The target is the cold shock-like protein CspC from Escherichia coli: AKIKGQVKWFNESKGFGFITPADGSKDVFVHFSAIQGNGFKTLAEGQNVEFEIQDGQKGPAAVNVTAI

We start from this nanobody of 125 residues: QVQLQESGGGLVQAGGSLRLSCTTSGFSSGILVDSWFRQAPGEEREFVGAIFDLDGSTDYADSVEGRFTISRDNAKNTFYLQMNSLKTEDTAVYYCARDRFIYRPNGEWETYEVWGQGTQVTVSS

The two are predicted to dock like this:
């Protein structure tokens, strides 16, 4: 299920960053390939988003990230 | 501590091709993003492209899209920049970089960035 959060920071050149979930859970890695939408796939610091968390061996990562 | 070393630079005619290599000095843990940047004299360092280790996805600057390709060979601890259809405006010092993101048991992330020393690419008309 999707949860809400806020972009902590995002490096637009390299295409990665972190999202802080609104529920107080730990920061989640995000890559540009996880961003849904048309056009340029980037995020702005402080942007509100909805996303899903994939727990992997290398840590939690966001998928299906949508700006809200 | 990982070290990066670029190789493969040189002089090439416009329209030509070169392949740059970035050799890493050992195993890197965590999520890895391997990238190339370039810097022409008097200009700021410019993103060229990156490859993401989790899914192999790549991203490129608009100025090189369709001409440059990044790849990785984990057996050789090396990633590459294949540069085709080179233009004089591609003349620059090219740098490789690695970003590492390590998730710790306490739920905190550690981030590390390391750069190579650069290799010159000169494209003559």
């Amino acid at each position: 299920a999707k949860i809400k959060g806020q972009v902590k920071w995002f490096n637009e050149s390299k295409g990665f960053g972190f999202i802080t979930p609104a529920d107080g859970s730990k920061d989640v890695f995000v890559h540009f390939s996880a961003i849904q939408g048309n056009g340029f796939k980037t995020l702005a610091e402080g942007q509100n988003v909805e996303f899903e968390i994939q727990d992997g061996q290398k840590g939690p990562a966001a998928v299906n990230v949508t700006a809200i | 501590q990982v070290q990066l070393q670029e190789s493969g630079g040189g002089l090439v005619q416009a329209g030509g091709s070169l392949r740059l290599s970035c050799t890493t000095s050992g195993f890197s843990s965590g999520i890895l993003v391997d990238s190339w940047f370039r810097q022409a004299p008097g200009e700021e360092r410019e993103f060229v492209g990156a490859i993401f280790d989790l899914d192999g996805s790549t991203d490129y600057a608009d100025s090189v899209e369709g001409r440059f390709t990044i790849s990785r060979d984990n057996a050789k601890n090396t990633f590459y920049l294949q540069m085709n259809s080179l233009k004089t405006e591609d003349t620059a010092v090219y740098y490789c970089a690695r970003d590492r993101f390590i998730y710790r048991p306490n739920g905190e992330w550690e981030t590390y960035e390391v750069w190579g020393q650069g290799t010159q690419v000169t494209v003559s008309s």

The site is a sheet surface rich in aromatic rings: the target's Trp9, Phe16, Phe18, Phe29 and His31. Loops around it carry the positively charged Lys14, Lys26 and Lys58. The nanobody covers the rings with hydrophobic side chains from its binding loops, CDR1, CDR2 and CDR3, and meets Lys14 and Lys58 with acidic ones. Numbering runs sequentially along each chain, not by an antibody scheme. All structures and binding outcomes here are computer predictions, not measurements.

Introducing V33L is predicted to lower binding. The binder's Val33, in CDR1, rests on the target's Phe16. Leucine keeps that contact and reaches the target's Lys14, but the binder's Asp99 and Phe101 lose their contacts with Phe16 and Phe18, respectively. Its longer reach may unsettle the packing nearby. We keep valine.

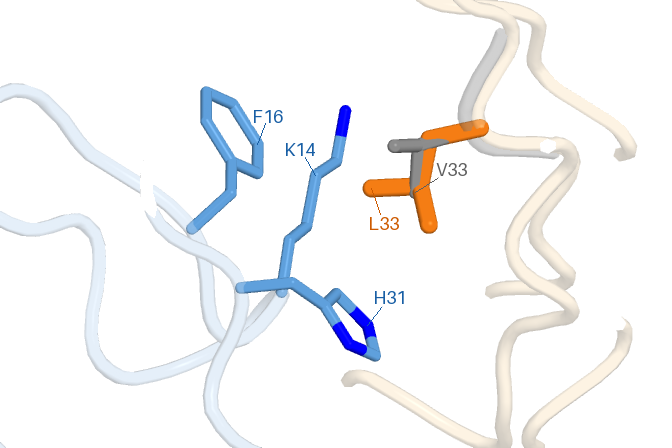
V33L beside the target's Lys14, Phe16 and His31, with the old side chain gray, the new one orange and target residues blue. Here and below, any dashes link polar atoms that lie close in one sampled model; the description keeps to bonds found in a majority of the models.

The pair S29D and V33I is a slight gain for predicted binding. Binder position 29 makes no lasting contact as serine or aspartate, while Ile33 lies on the target's Phe16 as valine did. Isoleucine adds a carbon and keeps valine's branch next to the backbone, which may suit this spot, but we cannot separate the changes. Both carry forward.

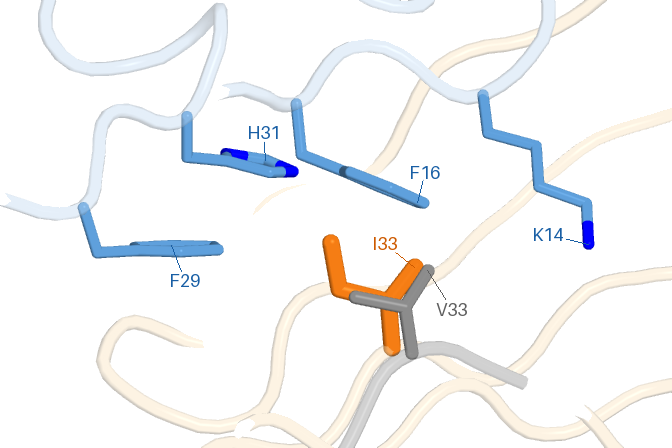
V33I with the target's Lys14, Phe16, Phe29 and His31.

With I33V and N106D, the modelled complex holds about as tightly as the best design so far. Valine still meets the target's Phe16, and binder position 106, in CDR3, only grazes the target's Lys26 either way. The new acid forms no salt bridge, and contacts gained and lost elsewhere may balance. Neither change stays.

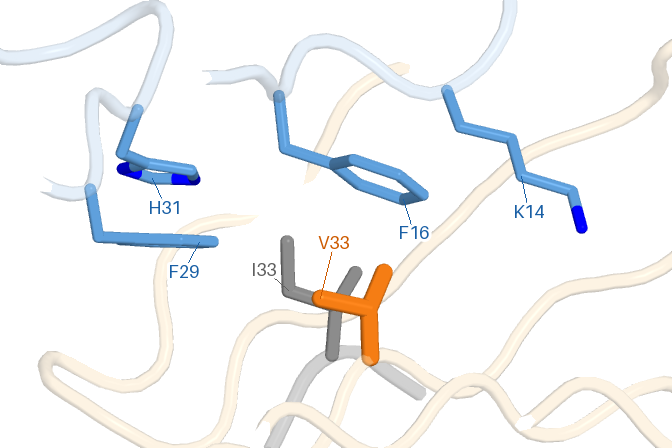
I33V with the target's Lys14, Phe16, Phe29 and His31.

The G107I design is expected to associate with CspC about as readily as the best design so far. The binder's Gly107 brushes the target's Lys26, and isoleucine finds no steady partner, so its hydrophobic bulk seems to go unused. New contacts elsewhere bring no clear benefit, and glycine stays.

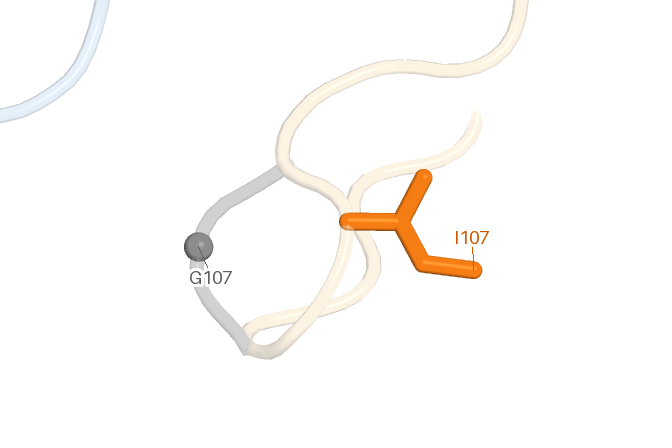
G107I, with the old binder laid onto the new pose and no target residue close enough to draw.

Next come I31Y and W109I, and predicted affinity falls sharply. Beforehand, the binder's Ile31 touches the target's Phe29 and Lys58. Its Trp109, in CDR3, spans the target's Phe18, Asp27, Phe29, Gly59 and Pro60, and hydrogen-bonds to the Asp27 backbone. The variant cannot be placed reliably, so we have no new contacts to read. Losing the broad tryptophan ring is a plausible cause. We drop both changes.

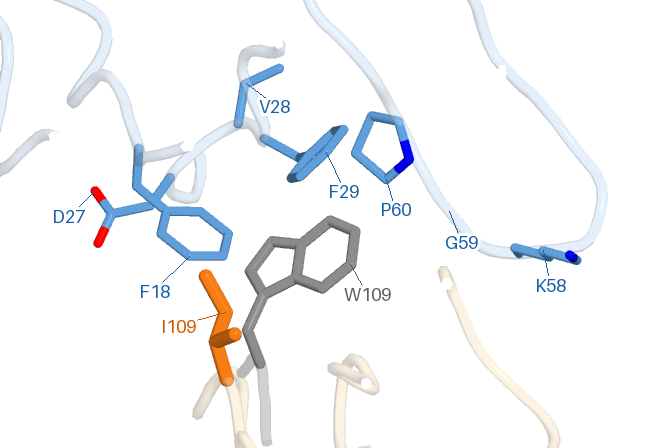
W109I among target residues including Phe18, Asp27, Phe29 and Pro60.

Introducing F101L and T111H, both in CDR3, is predicted to raise binding. Leu101 covers the target's Phe16, Phe18 and Phe29, just as phenylalanine did. His111 trades threonine's contact with the target's Phe18 for Trp9 and Phe16, and the binder's Ile33 now reaches Phe29. The smaller leucine may let its neighbours settle while histidine offers a ring to the aromatic surface, though neither is tested alone. Both carry forward.

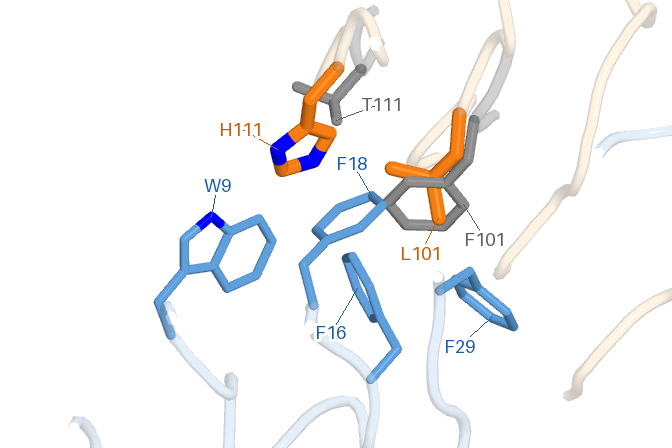
F101L and T111H against the target's Trp9, Phe16, Phe18 and Phe29.

I33Y is a large loss for predicted binding. Ile33 sits on the target's Phe16 and Phe29. Tyrosine keeps Phe16 and gives up Phe29, instead touching the target's Lys14 and hydrogen-bonding to its backbone. The binder's Phe47 and Leu54 also come away from the target's Ser13 and Lys58. The ring is probably too bulky here, so isoleucine stays.

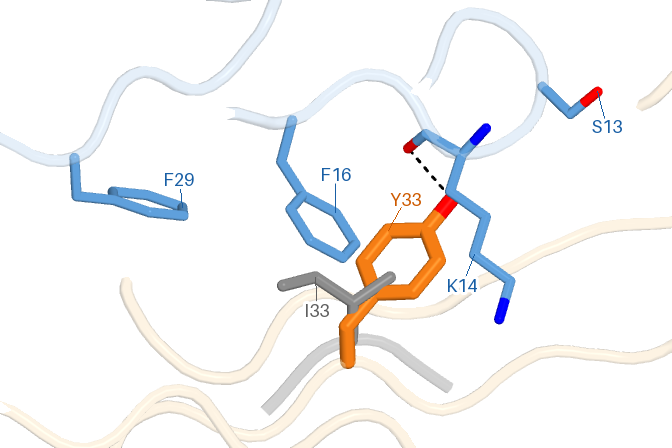
I33Y with the target's Ser13, Lys14, Phe16 and Phe29.

With I33Y and S35H together, the modelled complex holds far less tightly than the best design so far. Tyr33 again leaves the target's Phe29, now hydrogen-bonding to the target's His31 as well as the Lys14 backbone. The binder's His35 leans on Lys14, which serine only skimmed, but its framework residues Phe37 and Phe47 lose Lys14 and Ser13, respectively. Extra hydrogen bonds apparently cannot make up for a poor fit. We keep neither change.

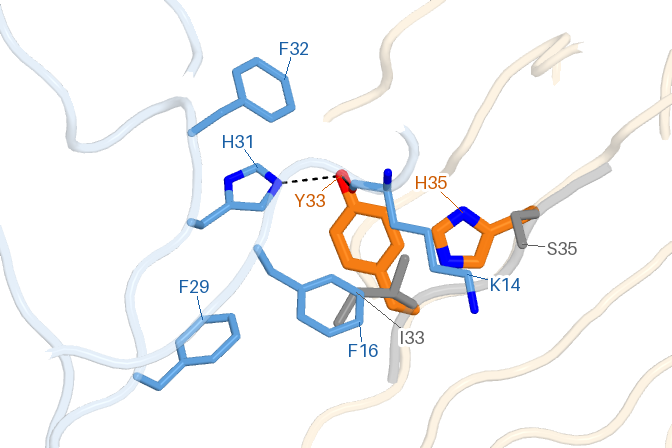
I33Y and S35H with the target's Lys14, Phe16, Phe29, His31 and Phe32.

The L101I design is expected to associate about as readily as the best design so far. Both isomers touch the target's Phe16, Phe18 and Phe29, suggesting that this patch accepts either branching pattern. New polar contacts with the target's Ser33 and Lys41 bring no clear advantage, and leucine stays.

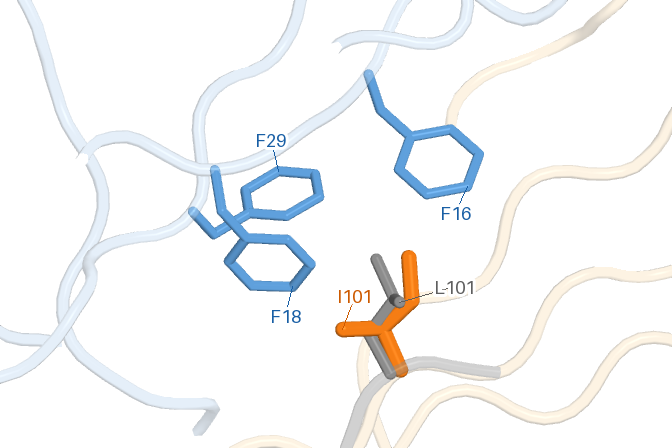
L101I against the target's Phe16, Phe18 and Phe29.

For D59W with E108F, predicted affinity is about maintained. In CDR2, Asp59 touches the target's Phe32, whereas tryptophan also reaches its Lys14, Gly15, His31 and Phe40 and hydrogen-bonds to the Ser13 backbone. In CDR3, Phe108 gives up glutamate's salt bridge to the target's Lys26. A gain may cancel a loss, or both may matter little. Neither change is kept.

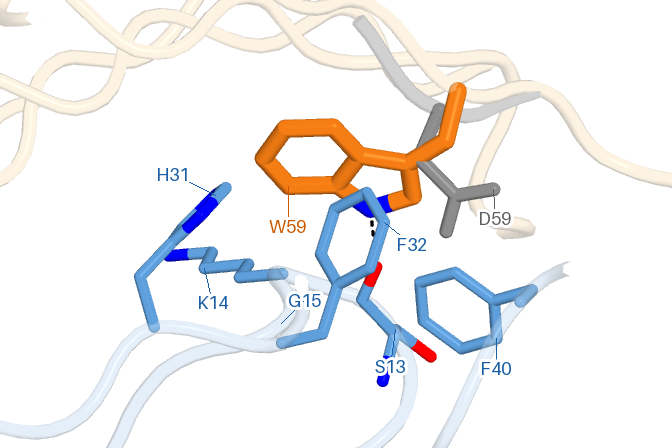
D59W with the target's Ser13, Lys14, Gly15, His31, Phe32 and Phe40.

Introducing D99W is predicted to lower binding greatly. The binder's Asp99, in CDR3, lies against the target's Lys14 and Phe16 and forms a salt bridge with the lysine. Tryptophan touches both but cannot pair with the charge, and the binder's Phe37 and Phe47 lose their contacts with Lys14 and Ser13. Lost charge and added bulk probably both count. Aspartate stays.

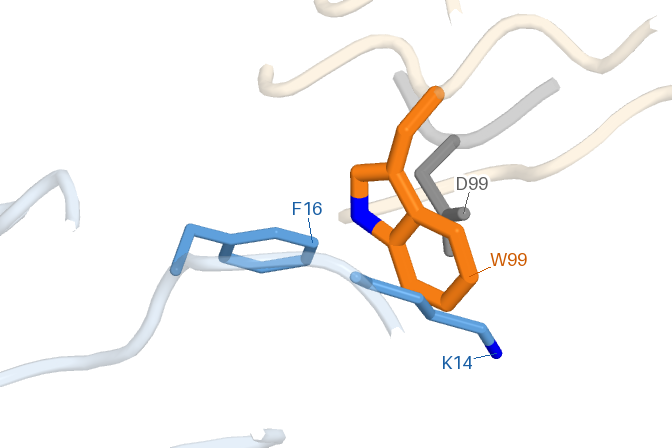
D99W beside the target's Lys14 and Phe16.

The pair L101Y and H111V is a large loss for predicted binding. Leu101 covers the target's Phe16, Phe18 and Phe29, and His111 meets its Trp9 and Phe16, but no dependable arrangement emerges once they are replaced. Tyrosine may push a hydroxyl into a hydrophobic patch, or valine may fall short of the rings. Without contacts we cannot tell, and we discard both.

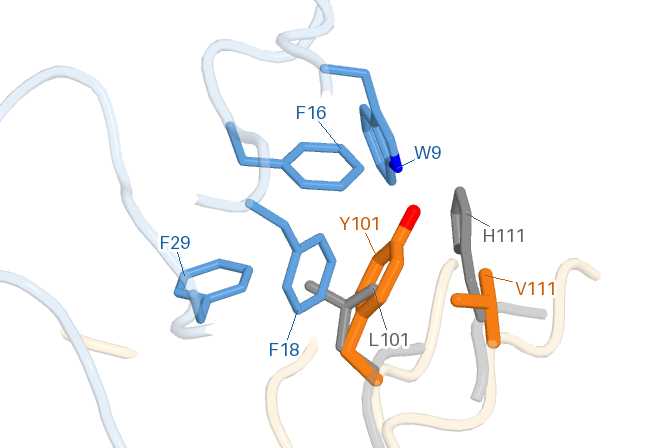
L101Y and H111V with the target's Trp9, Phe16, Phe18 and Phe29.

With G30D, the modelled complex holds about as tightly as the best design so far. This CDR1 position hydrogen-bonds to the target's Lys58 through its own backbone, before and after. The acid adds no salt bridge, which may be why it makes little difference. We keep glycine.

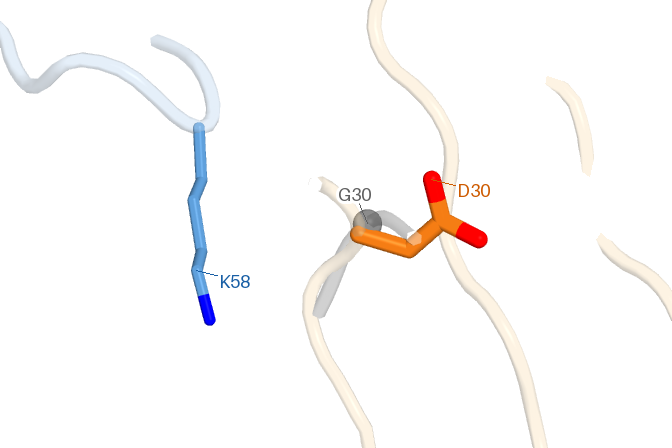
G30D beside the target's Lys58.

The design with N106Q and W109V is expected to associate less readily than the best design so far. Gln106 loses only a glancing touch on the target's Lys26. Val109 keeps the target's Phe18 and Asp27, and its backbone hydrogen-bonds to Lys8 and Asp27, but it no longer reaches Phe29, Gly59 or Pro60. The nanobody shifts, and its Ile31 and Ile33 also leave the target's Phe29. Valine seems too small to replace the ring. Neither change stays.

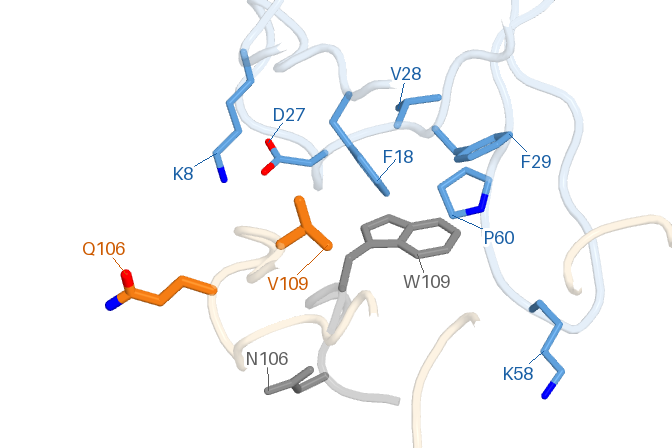
W109V and N106Q with target residues including Lys8, Phe18, Asp27 and Phe29.

For I33M with W109F, predicted affinity is much worse. Both original residues touch the target's Phe29, and the variant has no trustworthy binding geometry to examine. Methionine lacks isoleucine's branch, while phenylalanine lacks the ring nitrogen that lets tryptophan donate a hydrogen bond to the target's Asp27 backbone. Either could be responsible, and both are dropped.

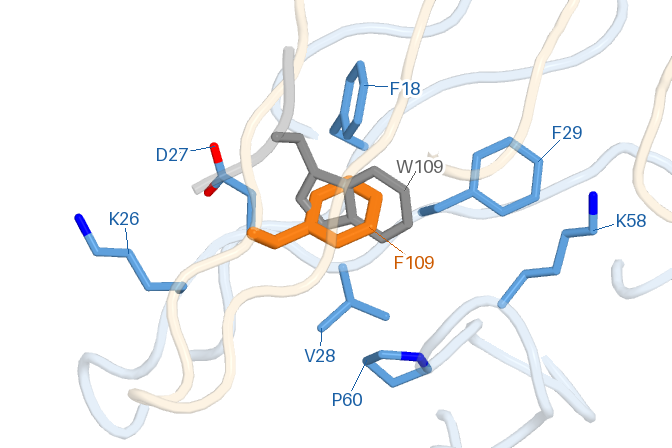
W109F among target residues including Phe18, Asp27, Phe29 and Pro60.

Introducing D53E is predicted to raise binding slightly. Either acid at this CDR2 position forms a salt bridge with the target's Lys58. Glutamate's extra carbon may allow a more comfortable pairing, even though the binder's Leu54 loses touch with that lysine. Glu53 carries forward.

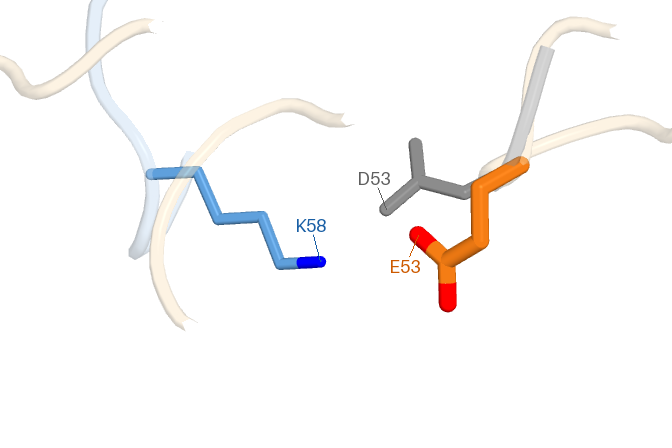
D53E beside the target's Lys58.

The double reversal I33V and E53D is a loss for predicted binding. Valine keeps the target's Phe16 but loses Phe29, as the binder's Phe52 also does, while aspartate still pairs with the target's Lys58. Undoing the glutamate probably explains part of the loss, and thinner cover over Phe29 may explain the rest. We keep Ile33 and Glu53.

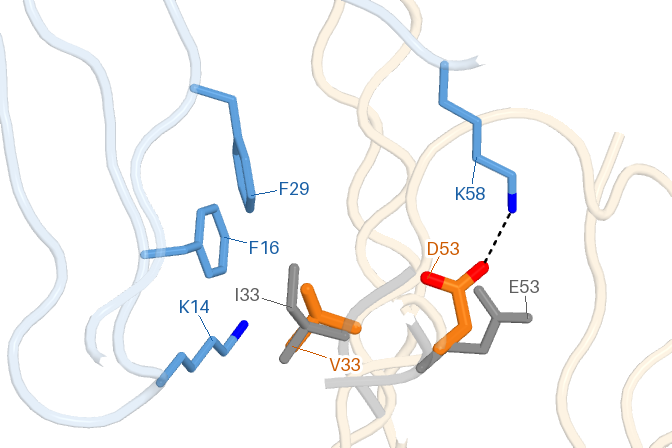
I33V and E53D with the target's Lys14, Phe16, Phe29 and Lys58.

With E53D and H111F, the modelled complex holds far less tightly than the best design so far. The salt bridge to the target's Lys58 survives. His111 by now rests only on the target's Phe16, as does phenylalanine, but the binder's Ile33, Phe47 and Asp59 lose the target's Phe29, Lys14 and Phe32, respectively. Since exchanging the acids alone has a slight effect, suspicion falls on Phe111, although its own contacts do not explain the drop. Neither change stays.

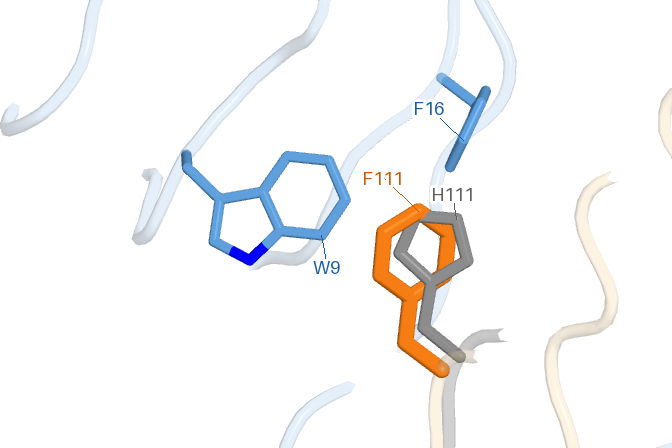
H111F beside the target's Trp9 and Phe16.

The design with I31Y and Y103W is expected to associate more readily than the best design so far. In CDR1, Tyr31 keeps isoleucine's contacts with the target's Phe29 and Lys58 and adds a hydrogen bond to the target's Gly59 backbone. In CDR3, Trp103 keeps the target's Gly59 and Pro60 and extends to Lys26. Larger rings seem to find room along these loops, though we cannot divide the credit. This also suggests that W109I drove the earlier loss alongside I31Y. Both changes carry forward.

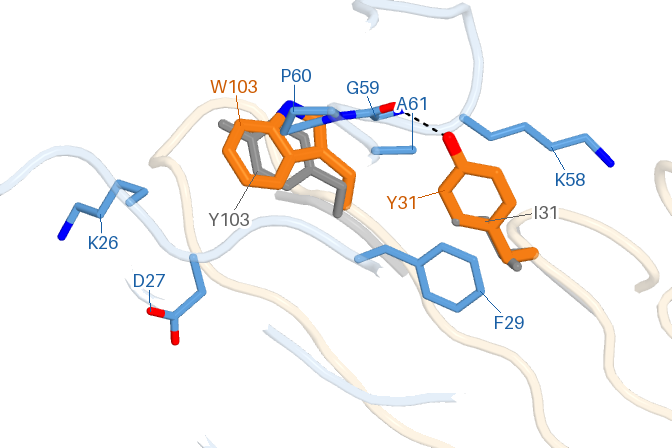
Y103W and I31Y with target residues including Lys26, Phe29, Lys58, Gly59 and Pro60.

That gives us the best design overall, with far better predicted binding than the start and a confidently modelled interface. It carries S29D, I31Y, V33I, D53E, F101L, Y103W and T111H.

Here is its sequence: QVQLQESGGGLVQAGGSLRLSCTTSGFSDGYLIDSWFRQAPGEEREFVGAIFELDGSTDYADSVEGRFTISRDNAKNTFYLQMNSLKTEDTAVYYCARDRLIWRPNGEWEHYEVWGQGTQVTVSS

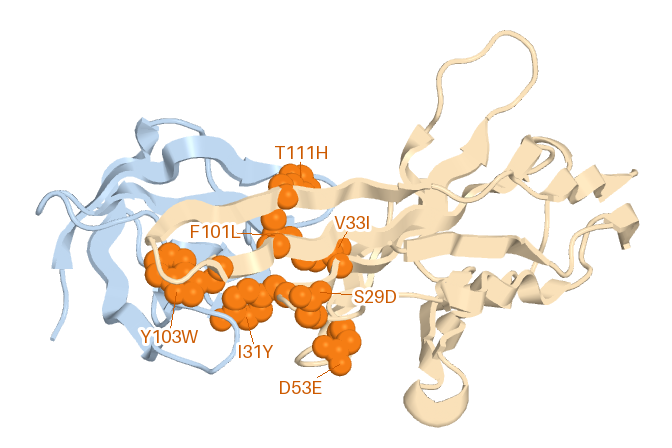
The whole final complex, with the target pale blue, the binder pale orange and the side chains that differ from the start as orange spheres.

So what does CspC want from a binder? Over its Phe16, Phe18 and Phe29, the predictions favor compact hydrophobic side chains: isoleucine at binder position 33, and leucine or isoleucine at 101. Beside these, they favor histidine at 111 and tryptophan at 109, which combines broad packing with a hydrogen bond to the target's backbone. Toward the target's loop from Lys58 to Pro60, they favor the binder's Tyr31 and Trp103, taken as a pair.

Around that core, they favor acids facing the target's lysines. The binder's Asp99 and Glu113 meet Lys14, and Glu53 meets Lys58. Glu108 pairs with Lys26, though we have no evidence that it is essential. The changes tried at binder positions 30 and 107 make little difference.

The predictions advise against leucine or tyrosine at binder position 33, and against trading the acid at 99 for a bulky ring. Every design that shrinks Trp109 or replaces His111 also fares worse, though each carries a second change. And an added contact is no guarantee of better predicted binding: on this surface, the favored designs keep the target's Phe29 covered and its lysines paired.